The target was uracil-DNA glycosylase from Emiliania huxleyi.

Target sequence: MESDQLQRLRTALSAERASADVLPRPEETFAAFEACAFDDVRVVILGQDPYPTPGHAMGLAFSVRPGVPPPGSLRNIYQELESDVGVPPAPHGCLRAWAEQGVFLLNSVLTVRAAEAASHSSLGWEALTDAAIRALSERRTGLVFLLWGKAAQAKARLVDETSHSVLCAPHPSPLSARRGFFGCRHFSRANDHLLARGAPPIEWTLP

Starting minibinder sequence: SLEGLTPEEREQFLFHRRFERIFANGGSFDSMTPEEQERYRRLRLLEYESFPEDFRDRLADYDDDDDDDFDR

Backbone model:
């Protein structure tokens, strides 16, 4: 994106940090990018914004710190993972092992005020994160995008579906998972697409 | 059928459906009314809570066709 957009974002974020408790920690804001380099990305999973409960968000979509019980959406992800590929639910909610294998766990908005979900939705983050999605679509091939829920599915317009696989399902929230997230088989299907293109599968087991 | 849900659980479920439609139609958090924004924030906090197993089971039988009647 343009440098003026980045500067406006930096200025707004600095002001927010000066006046509010902003999550995740400043050093974790770009954790998804740090855990999964551009050339290493194989699967993209999109979230909306960080968990607003202090101590939970770690900069990876859907992931919570070790020691935090998995939230409802993540518990449903684990349920589908078990039914799809036989992986038992982990006793923790940390998804770093996926990120280290090339699962890009990207929130569209990278910060939030504590206790105020969606509070940074207008801060300008989507210009940056949309640019990341476009760059992956334009410069890579053979990626698999898992788009859960309508907000994530709206980002499909940024993805060249002739070069990449796009898999859609309802959101894993307890309010929608039984409408088709359960049974979507996205974990085995992602590996089918990777294998069809000569890439190694993701080991979905969490240590 | 939303039979057996408390009034609060029914409201949460139906607002979740409304927000999914907003996003499907190209809307965003900023395009929501202030009441919708407050409800959305409450629902996002609920994603961090465990729901009772019987609540999830009752939602499994919900017919999408009933959806049109709710929004009227």
């Amino acid at each position: 994106m343009e440098s003026d957009q980045l500067q406006r974002l930096r200025t707004a974020l600095s002001a927010e940090r000066a006046s509010a408790d902003v999550l995740p920690r400043p050093e974790e804001t770009f954790a998804a990018f740090e855990a999964c380099a551009f050339d290493d990305v194989r699967v993209v999973i999109l979230g909306q914004d960080p968990y607003p409960t202090p101590g939970h968000a770690m900069g990876l979509a859907f992931s919570v710190r070790p020691g935090v019980p998995p939230p409802g959406s993540l518990r449903n992800i684990y349920q589908e993972l078990e039914s799809d590929v036989g992986v038992p639910p982990a006793p923790h909610g940390c998804l770093r092992a996926w990120a280290e294998q090339g699962v890009f766990l990207l929130n569209s908005v990278l910060t939030v005020r504590a206790a105020e979900a969606a509070s940074h939705s207008s801060l300008g983050w989507e210009a940056l994160t949309d640019a990341a999605i476009r760059a992956l679509s334009e410069r890579r091939t053979g990626l698999v995008f898992l788009l859960w829920g309508k907000a994530a599915q709206a980002k499909a317009r940024l993805v060249d579906e002739t070069s990449h696989s796009v898999l859609c399902a309802p959101h894993p929230s307890p309010l929608s998972a039984r409408r088709g997230f359960f049974g979507c088989r996205h974990f085995s299907r992602a590996n089918d697409h990777l294998l069809a293109r000569g890439a190694p599968p993701i080991e979905w087991t969490l240590p | 059928s939303l039979e057996g849900l408390t009034p609060e659980e029914r409201e949460q479920f139906l607002f979740h459906r409304r927000f999914e439609r907003i996003f499907a139609n190209g809307g965003s958090f900023d395009s929501m009314t202030p009441e919708e924004q407050e409800r959305y924030r409450r629902l996002r906090l609920l994603e961090y809570e465990s729901f009772p197993e019987d609540f999830r089971d009752r939602l499994a039988d919900y017919d999408d066709d009933d959806d049109d009647d709710f929004d009227r």

All structures and effects on binding described here were predicted by computation, and none was measured.

## Mutant 1

R41L, E47T and Y48F made the binder's second helix less polar, and Y62L removed an aromatic ring from a loop. The starting design had no reliable placement on the target, so the old residues had no assignable contacts. The mutant ranked lower than this parent sequence, and its own placement was also uncertain.

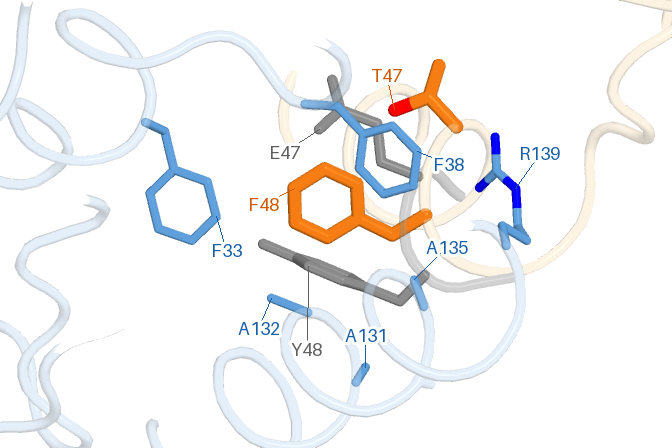
Y48F and E47T near target F33, F38 and R139, with the old binder overlaid on the new pose (old side chains gray, new ones orange, target residues blue). In every panel, a dashed line is a polar contact in that particular model; a bond that most other predictions lack is treated as absent in the text.

## Mutant 2

H16K and R44K put lysines into the first and second helices, where the original partners were unknown. The pair was predicted to diminish binding. No dependable pose emerged to explain why.

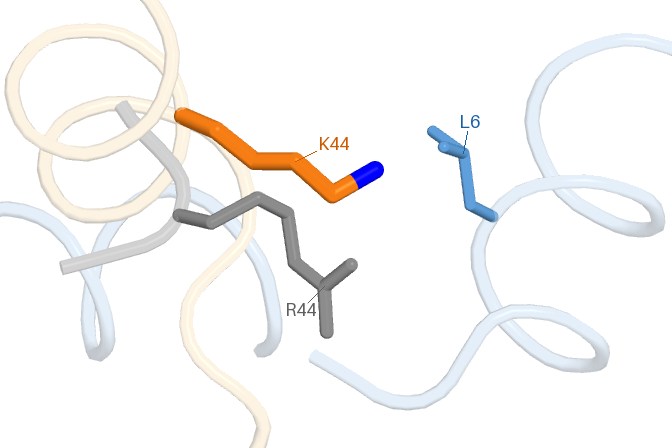
R44K near target L6, with the old binder overlaid on the new pose.

## Mutant 3

F23D exchanged a ring for an acid in the first helix, and L59F enlarged a side chain in the third. Neither position had established contacts. The mutant came out behind in the prediction and still lacked a defined site.

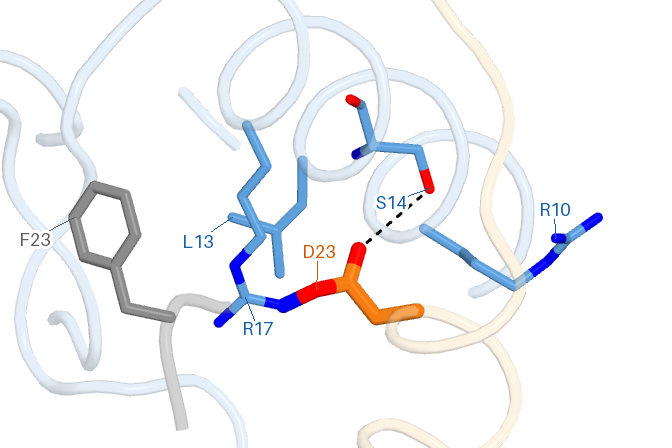
F23D near target R10, L13 and R17, with the old binder overlaid on the new pose.

## Mutant 4

E20R in the first helix, R41K and E47Q in the second, and D64L in a loop made the still unplaced binder less acidic. The combination ranked lower, and the shift in charge did not settle its position.

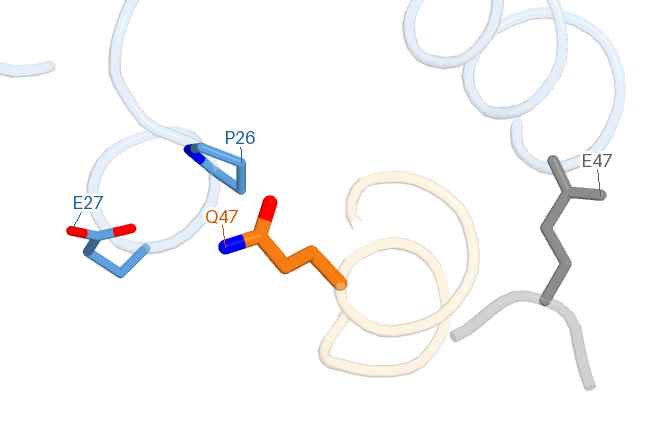
E47Q near target P26 and E27, with the old binder overlaid on the new pose.

## Mutant 5

F13Y added a hydroxyl in the first helix, and E47M removed a charge from the second, again at positions with no known partners. The mutations were predicted to diminish binding and gave no interpretable interface. The starting design remained the parent sequence.

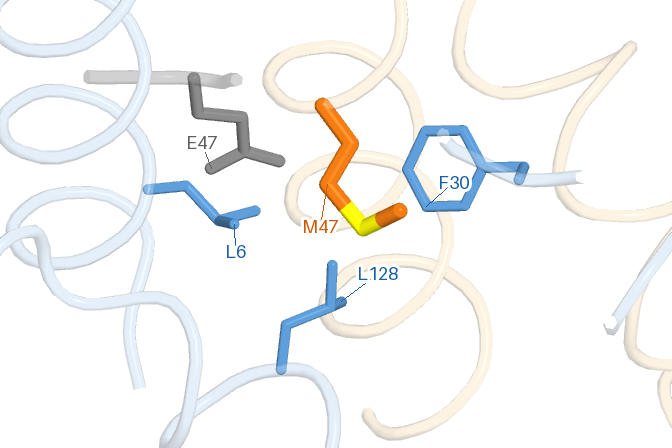
E47M near target L6, F30 and L128, with the old binder overlaid on the new pose.

## Mutant 6

F51P placed a proline in the loop after the second helix, and R56M removed a positive charge from the third helix. Neither old residue had a defined partner. The mutant ranked far higher and became the parent sequence.

The binder now had a credible pose, with its P51 against target P174 and its M56 against target P174 and R178. Methionine plausibly suited the proline ring and the aliphatic stem of R178, where an arginine would have faced a like charge. The new proline may also have stiffened the loop, but the two contributions could not be separated.

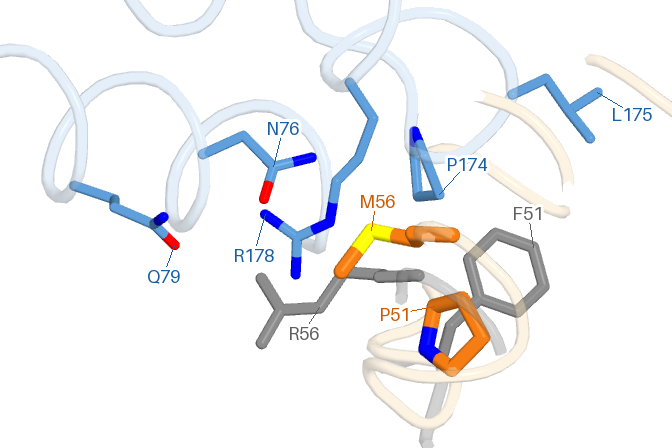
R56M and F51P beside target N76, P174, L175 and R178.

## Mutant 7

F29I changed a loop residue that lay against target A118 and S121, while L46W enlarged a second-helix residue resting on target L175. Together they were predicted to boost binding, and both were carried forward.

Binder I29 touched only target S121, and W46 stayed on target L175. Binder E47 traded a backbone hydrogen bond with target G72 for a hydrogen bond to S173 and packing on L175, and binder F55 reached target P174. Binder F13 lost target R179, and binder R41 lost its bond to the target A117 backbone. A closer fit around the target's S173–L175 loop may have outweighed these losses.

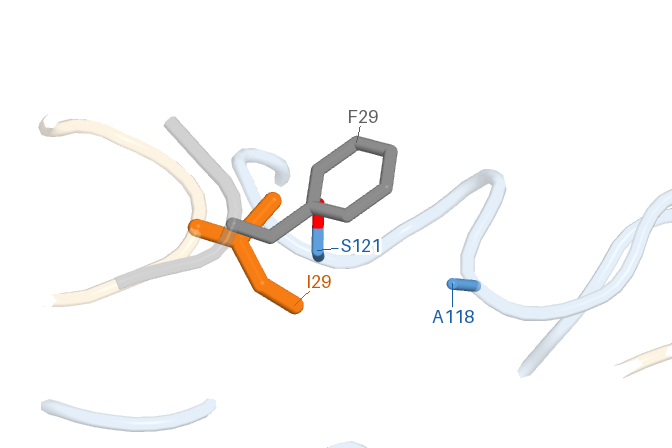
F29I beside target A118 and S121.

## Mutant 8

F23M and A24H altered the first helix, where both old residues touched target K150 and F23 also met target A151. L45I changed a second-helix residue that grazed target P52, A115 and A117, and D63Q changed a loop residue with no lasting contact. The mutant came out far behind in the prediction.

Binder M23 and H24 kept the same partners, while I45 and Q63 held none. Elsewhere the binder gained contacts through L43 and E49, but its E47, M56 and A60 lost their packing on target L175, N76 and R178, respectively. The interface seemed to have shifted unfavorably, with no single mutation clearly responsible.

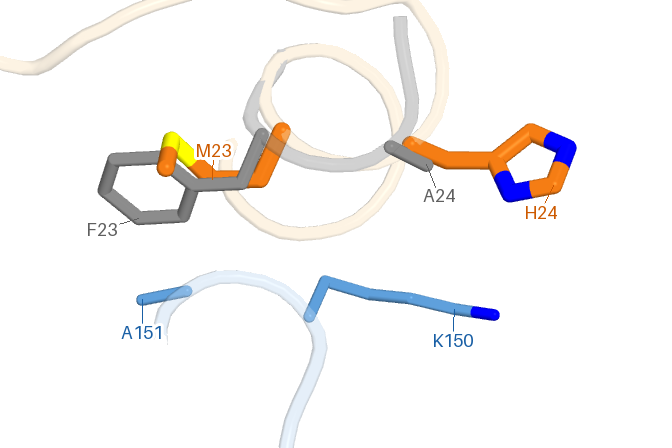
F23M and A24H beside target K150 and A151.

## Mutant 9

In the first helix, R17A removed a positive charge close to target R179, and F23E replaced the ring on target K150 and A151. The mutant ranked far lower and could no longer be placed reliably. Any relief of repulsion was perhaps outweighed by the loss of aromatic packing, even though the new acid had a lysine nearby.

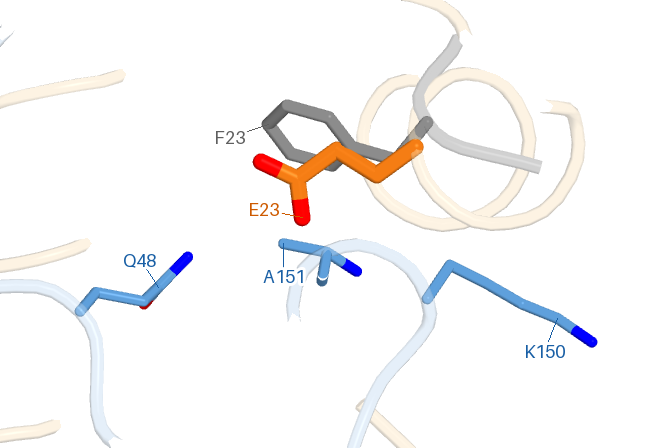
F23E near target Q48, K150 and A151, with the mutant overlaid on the parent's pose.

## Mutant 10

F23Y added a hydroxyl to the ring on target K150 and A151, and I29F restored the original residue beside target S121. R41K replaced an arginine that touched target A117 and bonded to the A118 backbone, and L45Q replaced the leucine that skimmed target P52, A115 and A117. This set came out ahead in the prediction and became the parent sequence.

Binder Y23 and F29 kept their predecessors' partners, and K41 lay against target A118. Binder Q45 packed against target A117 and hydrogen-bonded to its backbone. An amide suits exposed loop backbone, which offered a plausible reason for the gain, although L45Q was not tested alone.

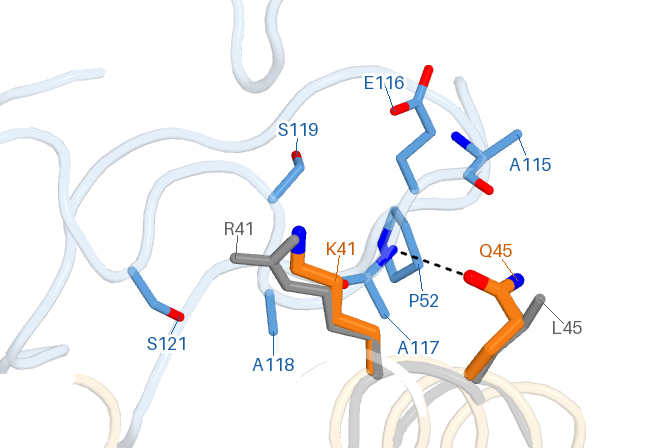
R41K and L45Q beside target P52, A115, A117 and A118.

## Mutant 11

H16V shortened a first-helix residue lying on target L175 and S176, and P51E replaced the proline on target P174. In the binder's tail, D67E changed a residue whose backbone bonded to target R179, and F70D changed one with no stable partner. The mutations were predicted to diminish binding sharply. The pose became uncertain, possibly because packing on the target's P174–S176 stretch was disturbed from both positions 16 and 51.

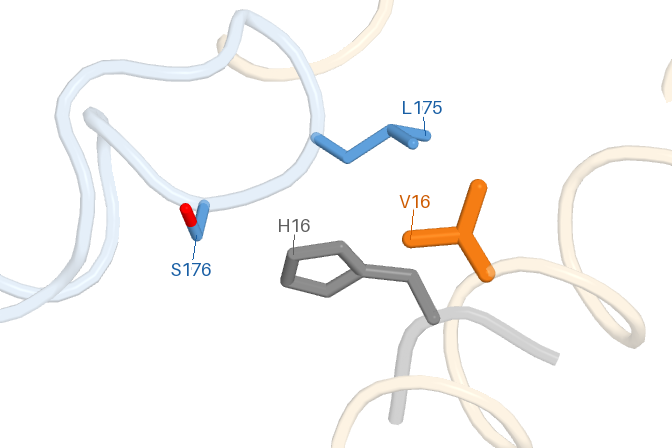
H16V near target L175 and S176, with the mutant overlaid on the parent's pose.

## Mutant 12

F29L changed the residue on target S121, and Q45D replaced the amide bonded to target A117. F70Y and R72A altered tail residues without persistent contacts. The prediction put this mutant far behind, with no trustworthy pose. Aspartate is shorter than glutamine and its side chain cannot donate a hydrogen bond, which may have mattered, as may the loss of the ring at binder position 29.

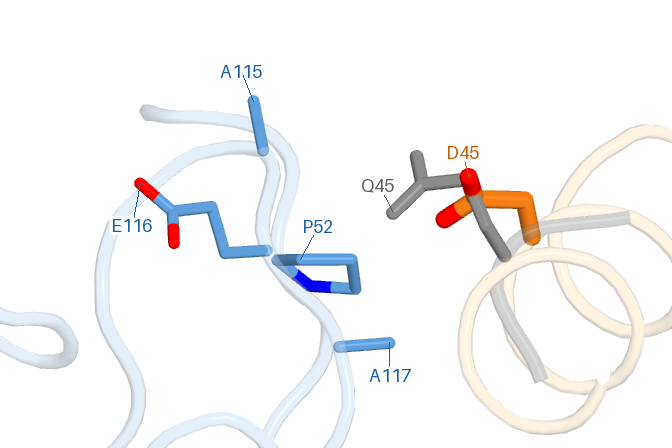
Q45D near target P52, A115, E116 and A117.

## Mutant 13

Y23F removed the hydroxyl near target K150 and A151, and Q45I removed the amide at target A117. S50Y enlarged a loop serine bonded to the target G72 backbone, and D71E lengthened a tail residue that brushed target R179. The mutant ranked far lower.

Binder F23 kept its packing, but I45 only grazed target A117 and E71 had no steady partner. Binder Y50 lay against target H56 and P69–P71 and bonded to the P69 backbone. Binder K41 lost target A118, while binder E47 lost target L175 and touched S173 without its hydrogen bond. The tyrosine's new contacts apparently did not compensate for the hydrogen bonds given up.

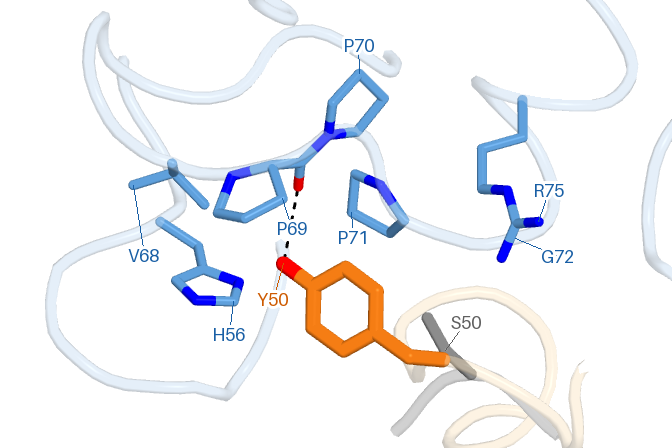
S50Y beside target H56, P69, P70, P71 and G72.

## Mutant 14

F29R put a charge in place of the ring on target S121, and Q45M replaced the glutamine bonded to target A117. The pair was predicted to diminish binding greatly, and no clear pose survived. Methionine has roughly glutamine's reach but lacks its amide, consistent with a role for that bond, though the arginine could equally have been responsible.

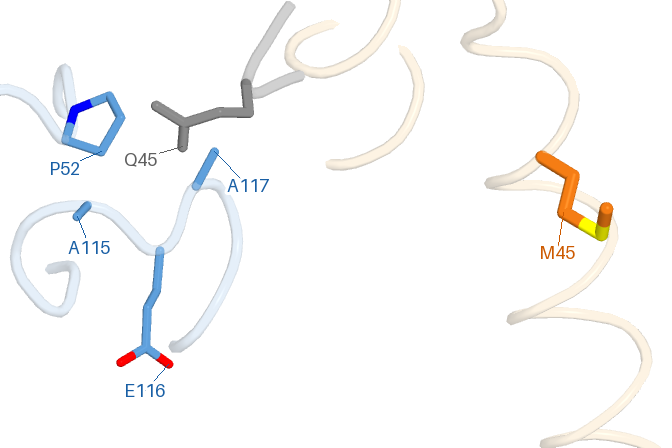
Q45M near target P52, A115 and A117, with the mutant overlaid on the parent's pose.

## Mutant 15

Y23L replaced the ring on target K150 and A151, and R72L changed the binder's terminal residue, which had no regular contact. The mutant came out behind in the prediction.

Binder L23 kept the same partners, and L72 remained free. Binder A24 lost target K150, however, and binder E20 exchanged its bond to the K150 backbone for a salt bridge with target R179. A broad ring may have seated the first helix better than a branched leucine did.

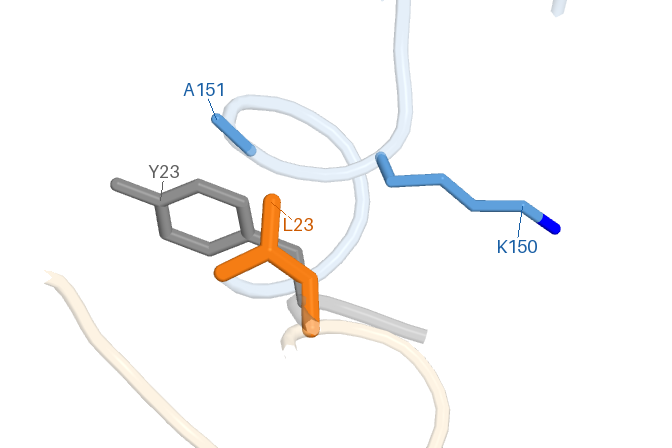
Y23L beside target K150 and A151.

## Mutant 16

E20I removed the first-helix glutamate bonded to the target K150 backbone. R44W replaced a second-helix arginine that hydrogen-bonded to target Q48, formed a salt bridge with target D49 and touched target A118. This mutant ranked far lower and lost its defined placement. Neither hydrophobic side chain could reproduce that polar network, which was the likely cost.

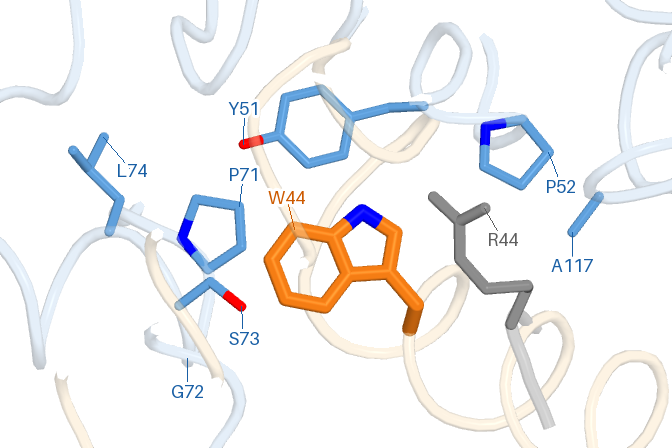
R44W near target Y51, P52, G72 and A117, with the mutant overlaid on the parent's pose.

## Mutant 17

P51D replaced the proline on target P174, and M56Q replaced the methionine lying among target N76, P174, R178 and F182. Predicted binding was essentially unchanged, and the parent sequence was retained.

Binder D51 formed a salt bridge with target R75, while binder P52 came to rest on target G72, R75 and P174. Binder Q56 kept most of methionine's packing and hydrogen-bonded to target N76, with a backbone bond to target R178 as well. These gains seemed to balance the losses, suggesting that neither P51 nor M56 was indispensable to the binder.

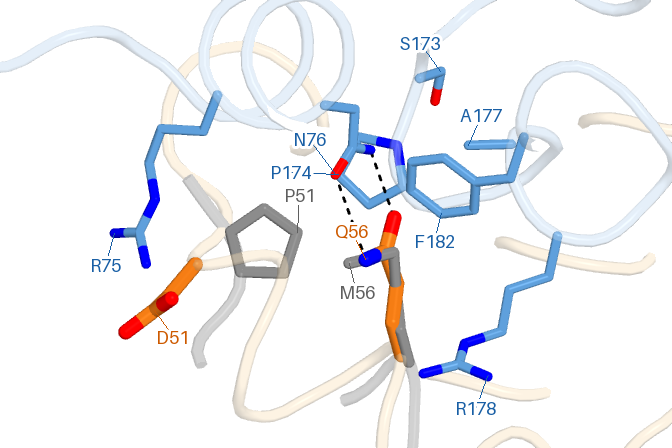
M56Q and P51D beside target R75, N76, P174, R178 and F182.

## What the predictions favored

The best design was mutant 10, which ranked far higher than the start and had a confidently predicted interface. It differed from the start by F23Y, R41K, L45Q, L46W, F51P and R56M.

Final sequence: SLEGLTPEEREQFLFHRRFERIYANGGSFDSMTPEEQERYKRLRQWEYESPPEDFMDRLADYDDDDDDDFDR

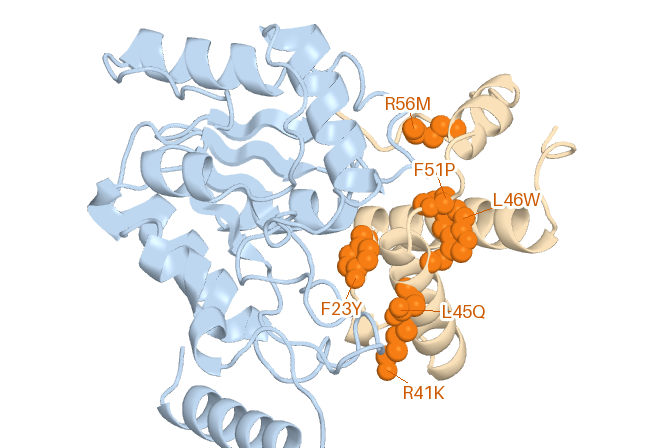
The final complex, with the target pale blue, the binder pale orange and the side chains that differ from the start as orange spheres.

The predictions favored a largely nonpolar cover over the target loop bearing P174 and L175, supplied by binder F13, H16, W46, P51, F55 and M56. At its edge, binder E47 hydrogen-bonded to target S173. Binder position 56, next to target R178, appeared to suit a flexible, uncharged side chain, and glutamine there with aspartate at 51 served about as well as methionine with proline.

Along the neighboring target loops, they favored polar side chains able to form hydrogen bonds. Binder Y40, R44 and Y48 engaged the target's Q48–D49 segment, and binder Q45 and S50 reached the backbones of target A117 and G72. At target K150 and A151, the preferred binder arrangement was an aromatic ring at 23, with glutamate at 20 and alanine at 24. Binder F29 and D30 met target S121 and S122.

The predictions disfavored mutants that lost the ring at binder position 23, replaced Q45 with an acidic or hydrophobic residue, put a bulky ring at 50, or substituted H16, E20, R44 or E47. Every such mutation came with others, so these were patterns across combinations and not isolated effects. New contacts alone were a poor guide when they came at the expense of established hydrogen bonds and packing.